Residue Swaps in a Minibinder Against a Bacterial DNA Starvation Protein

The target is a DNA starvation/stationary phase protection protein from Bacteria, a member of a family that shields DNA in starved cells. The chain shown may be one domain of it. The binder is a minibinder of 63 residues. Every structure and outcome below is computed; no experiment has yet tested any of them.

Target sequence: MSLQLKRSIVPDATREKTVAILQGCLVDLLDLALQGKQAHWNLLGTRFRSVHLQLDEIIDAARMASDEVAERIVTLGRAADGRAAEIAGSTRLEKFPGGLLSVDDAISHYSDRLAKTIEGLRSGISQLGELDPISEDLLIGISAGLEKHLWMMQAQEV

Starting binder sequence: MRFSEEEVERMVTRKARYYARQGLSEEEADAKVAAFLERFGIPNPPYYRRRFREEFRRARAAQ

The predicted pose of the binder on its target:
């Protein structure tokens, strides 16, 4: 007998679509946090300290958001998948560069990944409005926070 | 209703801010919130549409 929750809070027909959308966002948020740490560790150059600390703020936001999304998936009666192999196989984010990274390159590359993560969140918001308004609302909140982080990050490219 | 009043209030105000950021007209945004209220059988639609309109206008003015 498979494990599952006894009580359903959404129609069965919409559950799988809702979970698939949330799972895609979960993977991106987890990868955003991993790529943020990669940049945070390997950053060199002028403005190092401010960007080093800023990356940790964004990593914390991405981790908190990933936990909220994962818990929503489980609340809907499905397992969340945050395993490293799943992240590597399913992320919509481009592979982050290896090695040491200039401050300017870190800002540019990480802003691209923030933008891609936000794109995925906005696509999810568009689809979830007729499926699960609680999940839609969750992603709206996450997107607002990450959009502010993107602005603060990319404003440094001038 | 299936959602608490607090949940509906939050969803309506966050939709208002989100639609304003997307650049929707007030007419387009109002149609979307009306569809949401109807689709999920949320009681007292005139109240929530007024709350939505107030927040949408506030959010647009802040841009």
């Amino acid at each position: 007998m498979s494990l599952q929750l006894k009580r359903s809070i959404v129609p069965d027909a919409t559950r799988e679509k809702t979970v698939a959308i949330l799972q895609g966002c979960l993977v991106d948020l987890l990868d955003l946090a991993l790529q943020g740490k990669q940049a945070h560790w390997n950053l060199l150059g002028t403005r190092f300290r401010s960007v080093h600390l800023q990356l940790d703020e964004i990593i914390d936001a991405a981790r908190m958001a990933s936990d909220e999304v994962a818990e929503r998936i489980v609340t809907l009666g499905r397992a969340a998948d945050g395993r490293a192999a799943e992240i590597a196989g399913s992320t919509r984010l481009e592979k982050f560069p290896g090695g040491l990274l200039s401050v300017d390159d870190a800002i540019s590359h990480y802003s691209d990944r923030l933008a891609k993560t936000i794109e995925g969140l906005r696509s999810g918001i568009s689809q979830l409005g007729e499926l699960d308004p609680i999940s839609e609302d969750l992603l709206i909140g996450i997107s607002a926070g990450l959009e502010k982080h993107l602005w603060m990050m990319q404003a440094q490219e001038v | 209703m299936r959602f608490s009043e607090e949940e509906v209030e939050r969803m309506v105000t966050r939709k208002a801010r989100y639609y304003a950021r997307q650049g929707l007209s007030e007419e387009e945004a109002d149609a979307k919130v009306a569809a949401f209220l109807e689709r999920f059988g949320i009681p007292n639609p005139p109240y929530y549409r007024r709350r939505f309109r107030e927040e949408f206008r506030r959010a647009r003015a802040a841009q």

The site on the target is mostly helical, with D132 in a loop. Its greasy part includes I125, L131, P133, I134 and I140. Around it lie acidic residues, E130, E136, D137 and E147, and one basic residue, R122. The starting binder meets this surface with two helices and an N-terminal loop. From the loop, F3 rests on P133 and I134. In helix 1, M11 covers P133 and D137, R14 and K15 form salt bridges with D137 and E136, and Y18 lies against R122, I125 and I140. R21 pairs with E147, although it also sits near the like charge of R122. In helix 2, F36 touches P133, R39 reaches the backbone of E130, and F40 covers E130 and P133. Each variant below is compared with the working design, the best one so far.

(1) The first variant carries R10G, in helix 1. If the binder undergoes this swap, its complex with the target is predicted to form more readily, and G10 enters the working design. R10 only grazes the target's D137, and G10 does no more. The visible change is at R14, which now packs against D137 as well as pairing with it. Perhaps removing a bulky, charged neighbour leaves R14 freer to settle there, but the contacts alone do not prove it.

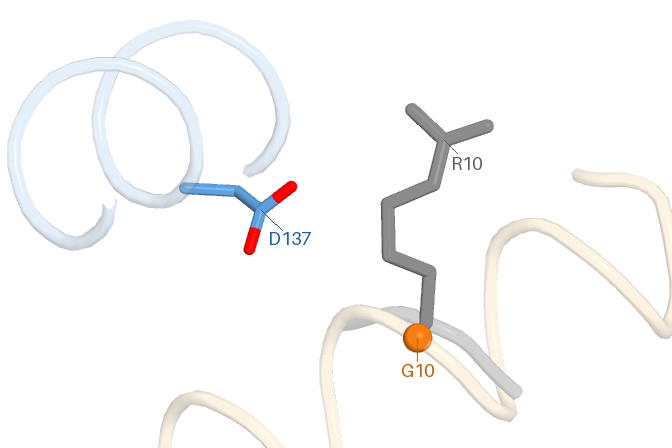
Close-up of R10G, with the old side chain in gray, the new one in orange and the target's D137 in blue. Only one of the repeated predictions is pictured each time, with dashes for its possible hydrogen bonds; only those that persist from model to model count as bonds in the text.

(2) The next variant is R39F, in helix 2. As a result of this swap, predicted affinity decreases sharply, and R39 stays. In the working design the R39 side chain hydrogen-bonds to the backbone of the target's E130 and packs on that residue. With F39 the model settles on no reliable placement, so no new contacts can be read. A likely reason is that phenylalanine has no charge to offer acidic E130 and cannot replace the hydrogen bond.

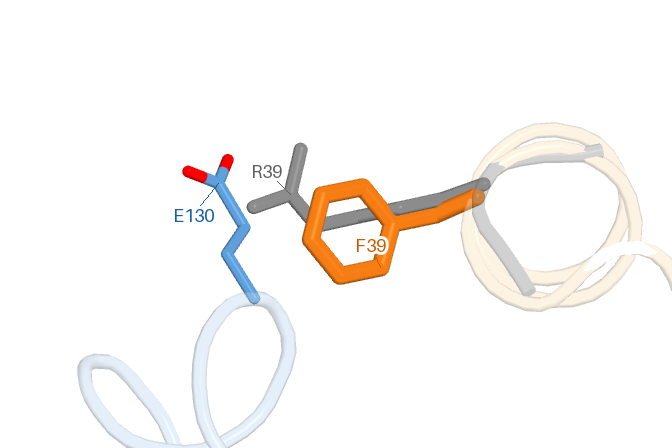
Close-up of R39F, laid onto the earlier design's pose, with the target's E130.

(3) K15H/F40R changes both helices at once. On the matter of this pair, binding is predicted to suffer badly, and neither swap is kept. K15 holds a salt bridge with the target's E136, while F40 covers E130 and P133. The variant's own interface cannot be modelled with confidence. Arginine is a poor stand-in for an aromatic ring on P133, and histidine is a weaker positive charge than lysine, but this pair cannot show which swap does the damage.

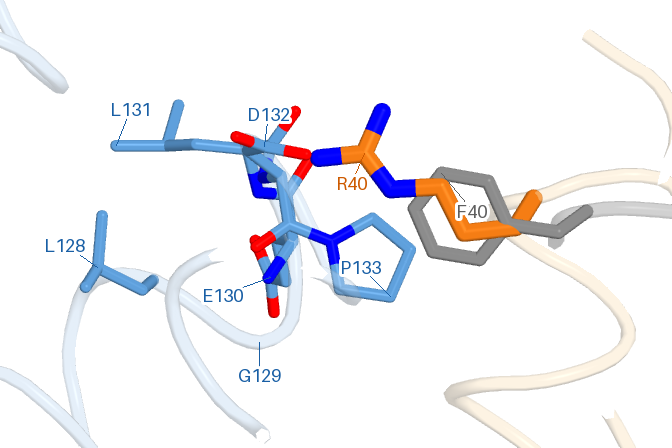
Close-up of F40R, laid onto the earlier design's pose, with the target's L128, G129, E130, L131, D132 and P133.

(4) Q22A lies near the end of helix 1. If the binder undergoes this swap, its complex with the target is predicted to form less readily, a plain loss rather than a collapse, and Q22 remains. Q22 hydrogen-bonds to the target's R122 and packs against it; A22 keeps only a marginal touch. The inference is simple: alanine is too short and has no polar group with which to hold R122.

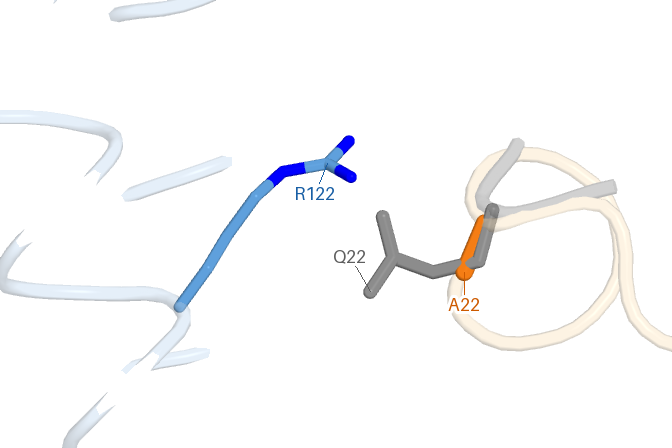
Close-up of Q22A, with the target's R122.

(5) R39P/F40I alters two neighbours in helix 2. As a result of these swaps, predicted affinity decreases greatly, and the working design is unchanged. R39 is the residue bound to the backbone of the target's E130, and F40 lies over E130 and P133. Neither replacement has a dependable modelled position. Proline commonly disrupts helices and isoleucine lacks an aromatic face, so either swap could contribute; their shares cannot be separated.

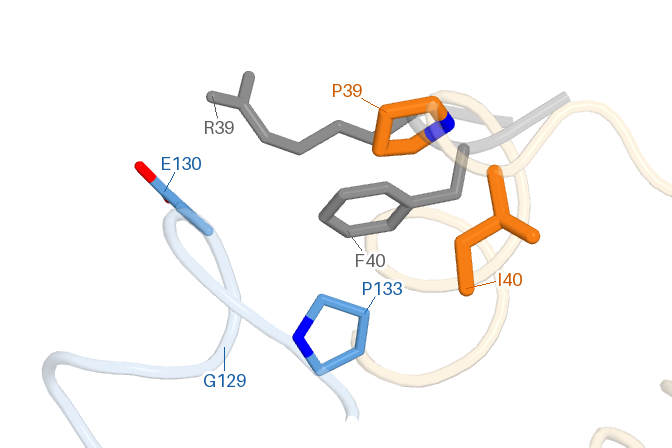
Close-up of R39P/F40I, laid onto the earlier design's pose, with the target's G129, E130 and P133.

(6) F3L/A20V joins a swap in the N-terminal loop to one in helix 1. On the matter of this pair, binding is predicted to improve, and both swaps enter the working design. F3 lies on the target's P133 and I134, whereas L3 keeps only I134. M1 now covers P133, so that residue is not left bare. Position 20 has no steady target contact before or after. The smaller leucine may make room for M1, but the credit cannot be divided between L3 and V20.

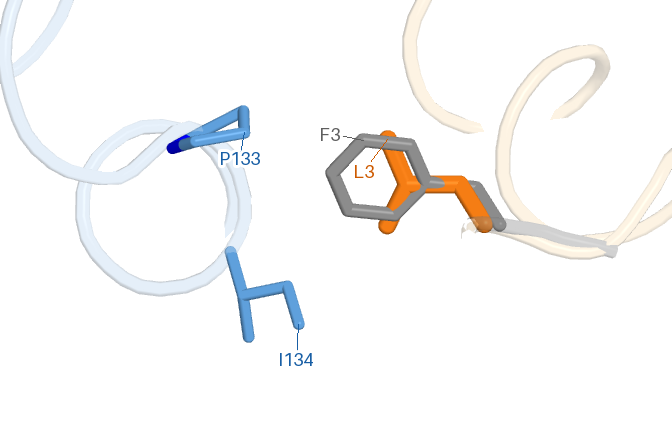
Close-up of F3L, with the target's P133 and I134.

(7) F40R returns here as a single swap, in helix 2. If the binder undergoes it, its complex with the target is predicted to form far less readily, and F40 stays. In the current working design F40 packs on the target's P133; R40 has no trustworthy modelled contacts. The swap is therefore harmful by itself in this background, probably because a charged, flexible chain suits P133 less well than an aromatic ring. The effect of K15H remains unknown.

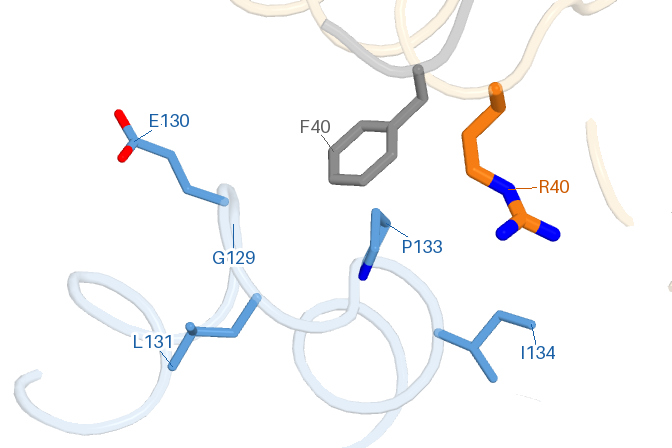
Close-up of F40R, with the target's G129, E130, L131, P133 and I134.

(8) M11F is a swap in the middle of helix 1. As a result of it, predicted affinity falls steeply, and M11 is retained. M11 touches the target's P133, I134 and D137 together. F11 is also hydrophobic, yet the model finds no convincing placement for the complex. The rigid ring may fit this spot less well than methionine's slim, flexible chain, though without a reliable pose that is only an inference.

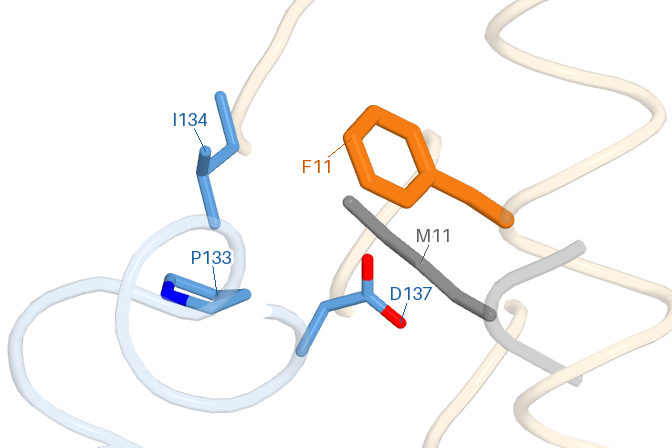
Close-up of M11F, with the target's P133, I134 and D137.

(9) M11L/R14K changes two residues of helix 1. On the matter of this pair, binding is predicted to suffer severely, and neither swap goes forward. M11 spans the target's P133, I134 and D137, and R14 both packs on D137 and forms a salt bridge with it. Neither new residue has a secure modelled contact. Lysine keeps the positive charge, so lost charge is not an obvious explanation, and the pair does not reveal which swap matters.

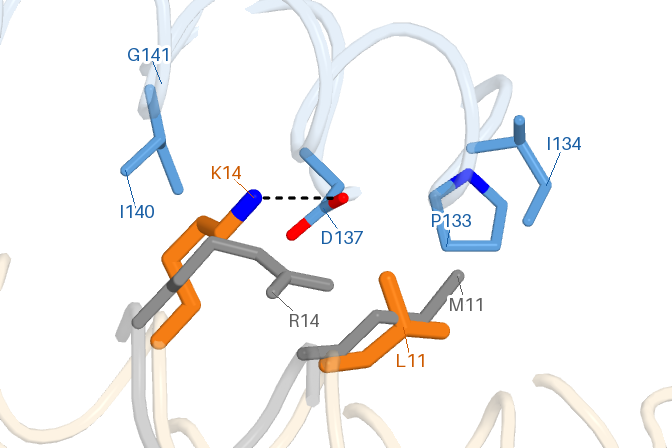
Close-up of M11L/R14K, with the target's P133, I134, D137, I140 and G141.

(10) F40W replaces one aromatic residue of helix 2 with a larger one. If the binder undergoes this swap, its complex with the target is predicted to form more readily, and W40 joins the working design. F40 packs on the target's P133 alone; W40 covers E130, L131 and P133. M11 gives up its contact with P133 in exchange. The broader aromatic surface plausibly accounts for the gain.

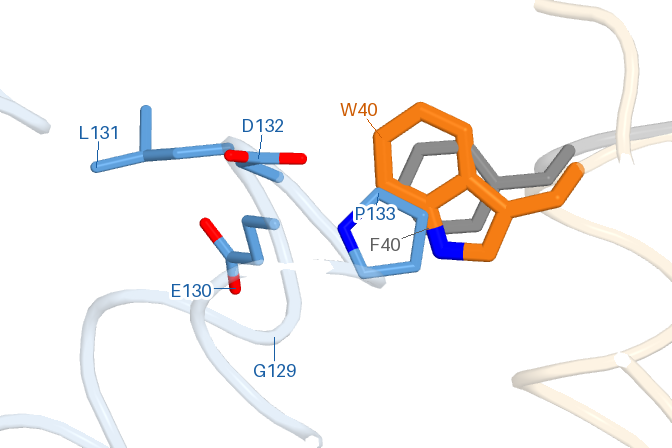
Close-up of F40W, with the target's G129, E130, L131, D132 and P133.

(11) Y18L/W40N removes an aromatic residue from each helix. As a result of these swaps, predicted affinity drops heavily, and both aromatics stay. Y18 lies against the target's R122, I125 and I140, while W40 covers E130, L131 and P133. The variant yields no dependable interface. Asparagine is small and polar where W40 is broad and largely hydrophobic, which probably hurts, but the part played by L18 cannot be isolated.

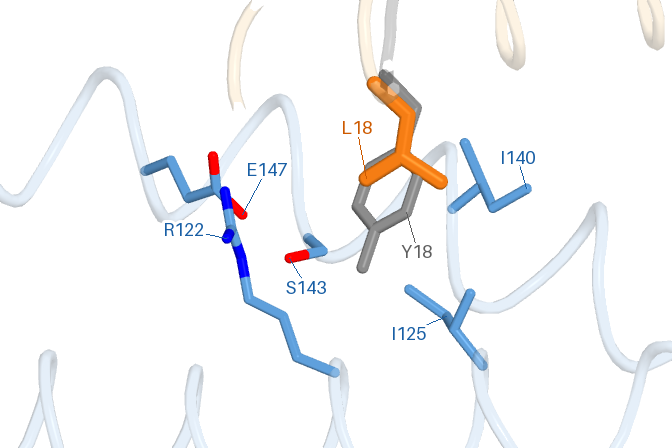
Close-up of Y18L, with the target's R122, I125, I140, S143 and E147.

(12) R14H is tested alone in helix 1. On the matter of this swap, binding is predicted to be essentially unaffected, and R14 is kept. R14 packs on the target's D137 and forms a salt bridge with it; H14 still packs there and replaces the salt bridge with a hydrogen bond. Elsewhere, M11 regains P133, and the side chains of R39 and W40 hydrogen-bond to the backbones of E130 and G129. These gains may offset the lost salt bridge.

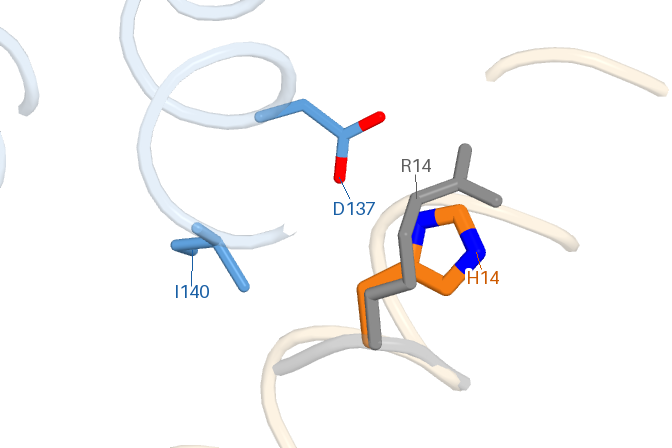
Close-up of R14H, with the target's D137 and I140.

(13) M1L exchanges the first residue of the loop. If the binder undergoes this swap, its complex with the target is predicted to form about as readily, and M1 stays. Both M1 and L1 pack on the target's P133. The two side chains are similar in size and both hydrophobic, which fits the level result.

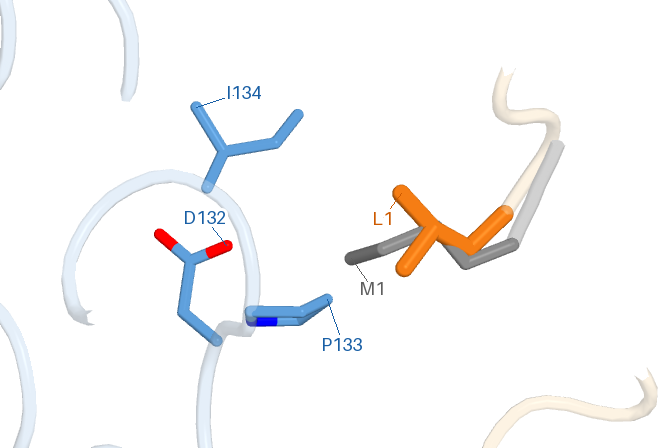
Close-up of M1L, with the target's D132, P133 and I134.

(14) M11H/R14G again alters two contacts of helix 1. As a result of these swaps, predicted affinity decreases drastically, and the working design stands. M11 packs on the target's I134 and D137, and R14 holds D137 by packing and a salt bridge. No reliable contacts can be assigned to H11 or G14. Glycine has no side chain with which to reach D137, and histidine is more polar than methionine beside I134; either could contribute.

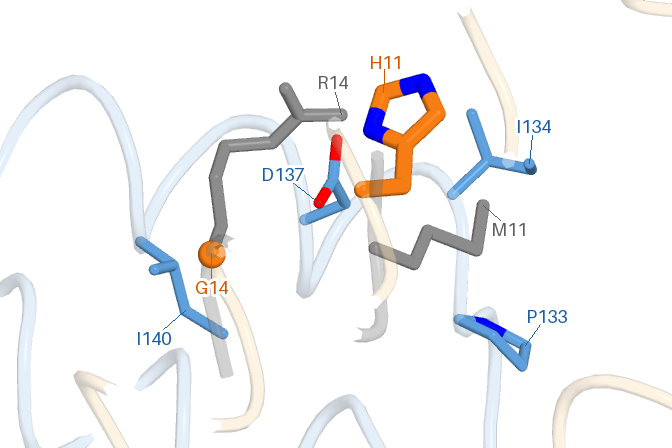
Close-up of M11H/R14G, with the target's P133, I134, D137 and I140.

(15) M11L now stands alone in helix 1. On the matter of this swap, binding is predicted to suffer greatly, and M11 remains. M11 touches the target's I134 and D137; L11 keeps only D137. Other contacts appear: F36 packs on P133, and R39 and W40 hydrogen-bond to the backbones of E130 and G129, although R39 no longer packs on E130. Losing I134 fits a poorer result, but the contacts do not explain so large a fall.

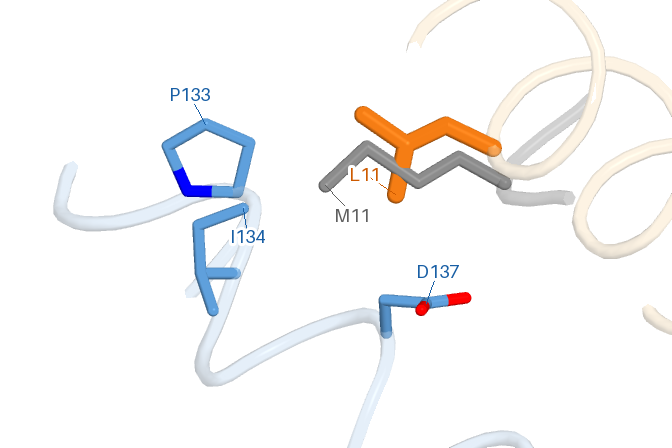
Close-up of M11L, with the target's P133, I134 and D137.

(16) F36W enlarges an aromatic residue of helix 2. If the binder undergoes this swap, its complex with the target is predicted to form as readily as before, and F36 is kept. F36 only grazes the target's P133, whereas W36 packs on it and hydrogen-bonds to E136. R39 also gains a hydrogen bond to the backbone of E130, but R14 stops packing on D137. The gains and the loss may roughly cancel.

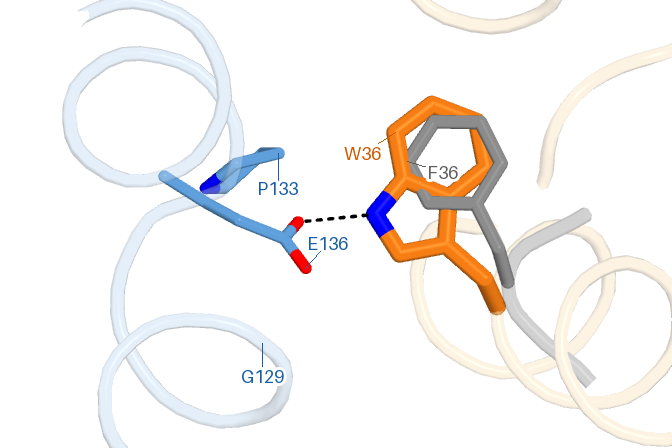
Close-up of F36W, with the target's G129, P133 and E136.

The best design overall is the working design reached with F40W. It carries F3L, R10G, A20V and F40W, and is predicted to bind far better than the starting binder.

Final binder sequence: MRLSEEEVEGMVTRKARYYVRQGLSEEEADAKVAAFLERWGIPNPPYYRRRFREEFRRARAAQ

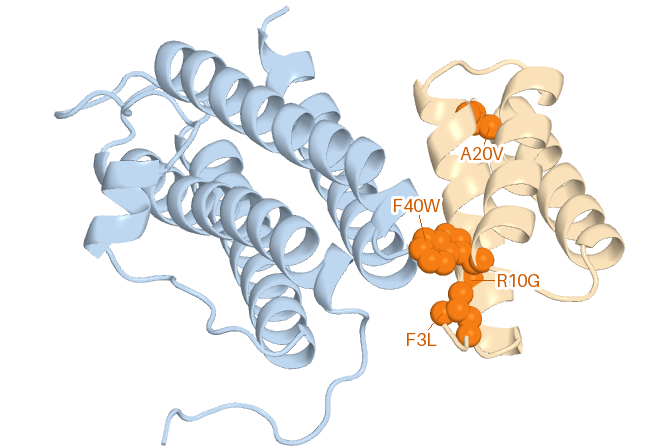
The whole final complex, with the target in pale blue, the binder in pale orange and the side chains that differ from the start as orange spheres.

Taken together, the predictions favor a binder that lays hydrophobic side chains over P133 and I134 and sets positive charge against the surrounding acids. Position 40 matters most clearly: it wants a broad aromatic, tryptophan ahead of phenylalanine, and arginine should be avoided. Position 11 wants methionine, since leucine and phenylalanine each fail alone; being hydrophobic is not enough there. Position 39 favors arginine, which engages E130, over phenylalanine. Position 22 favors a polar side chain long enough to hold R122.

Some positions are more tolerant. At position 14, arginine or histidine can serve D137, while lysine and glycine were tried only beside changes to M11. Position 1 accepts methionine or leucine on P133, and position 36 accepts phenylalanine or tryptophan. Glycine is favored over arginine at position 10, for reasons the contacts only partly show. L3 and V20 are favored as a pair.

Other lessons stay open. K15 and R21 form salt bridges with E136 and E147, and Y18 covers R122, I125 and I140, so keeping them is sensible. Yet K15H and Y18L were tried only alongside damaging or unresolved swaps at position 40, and R21 was never changed.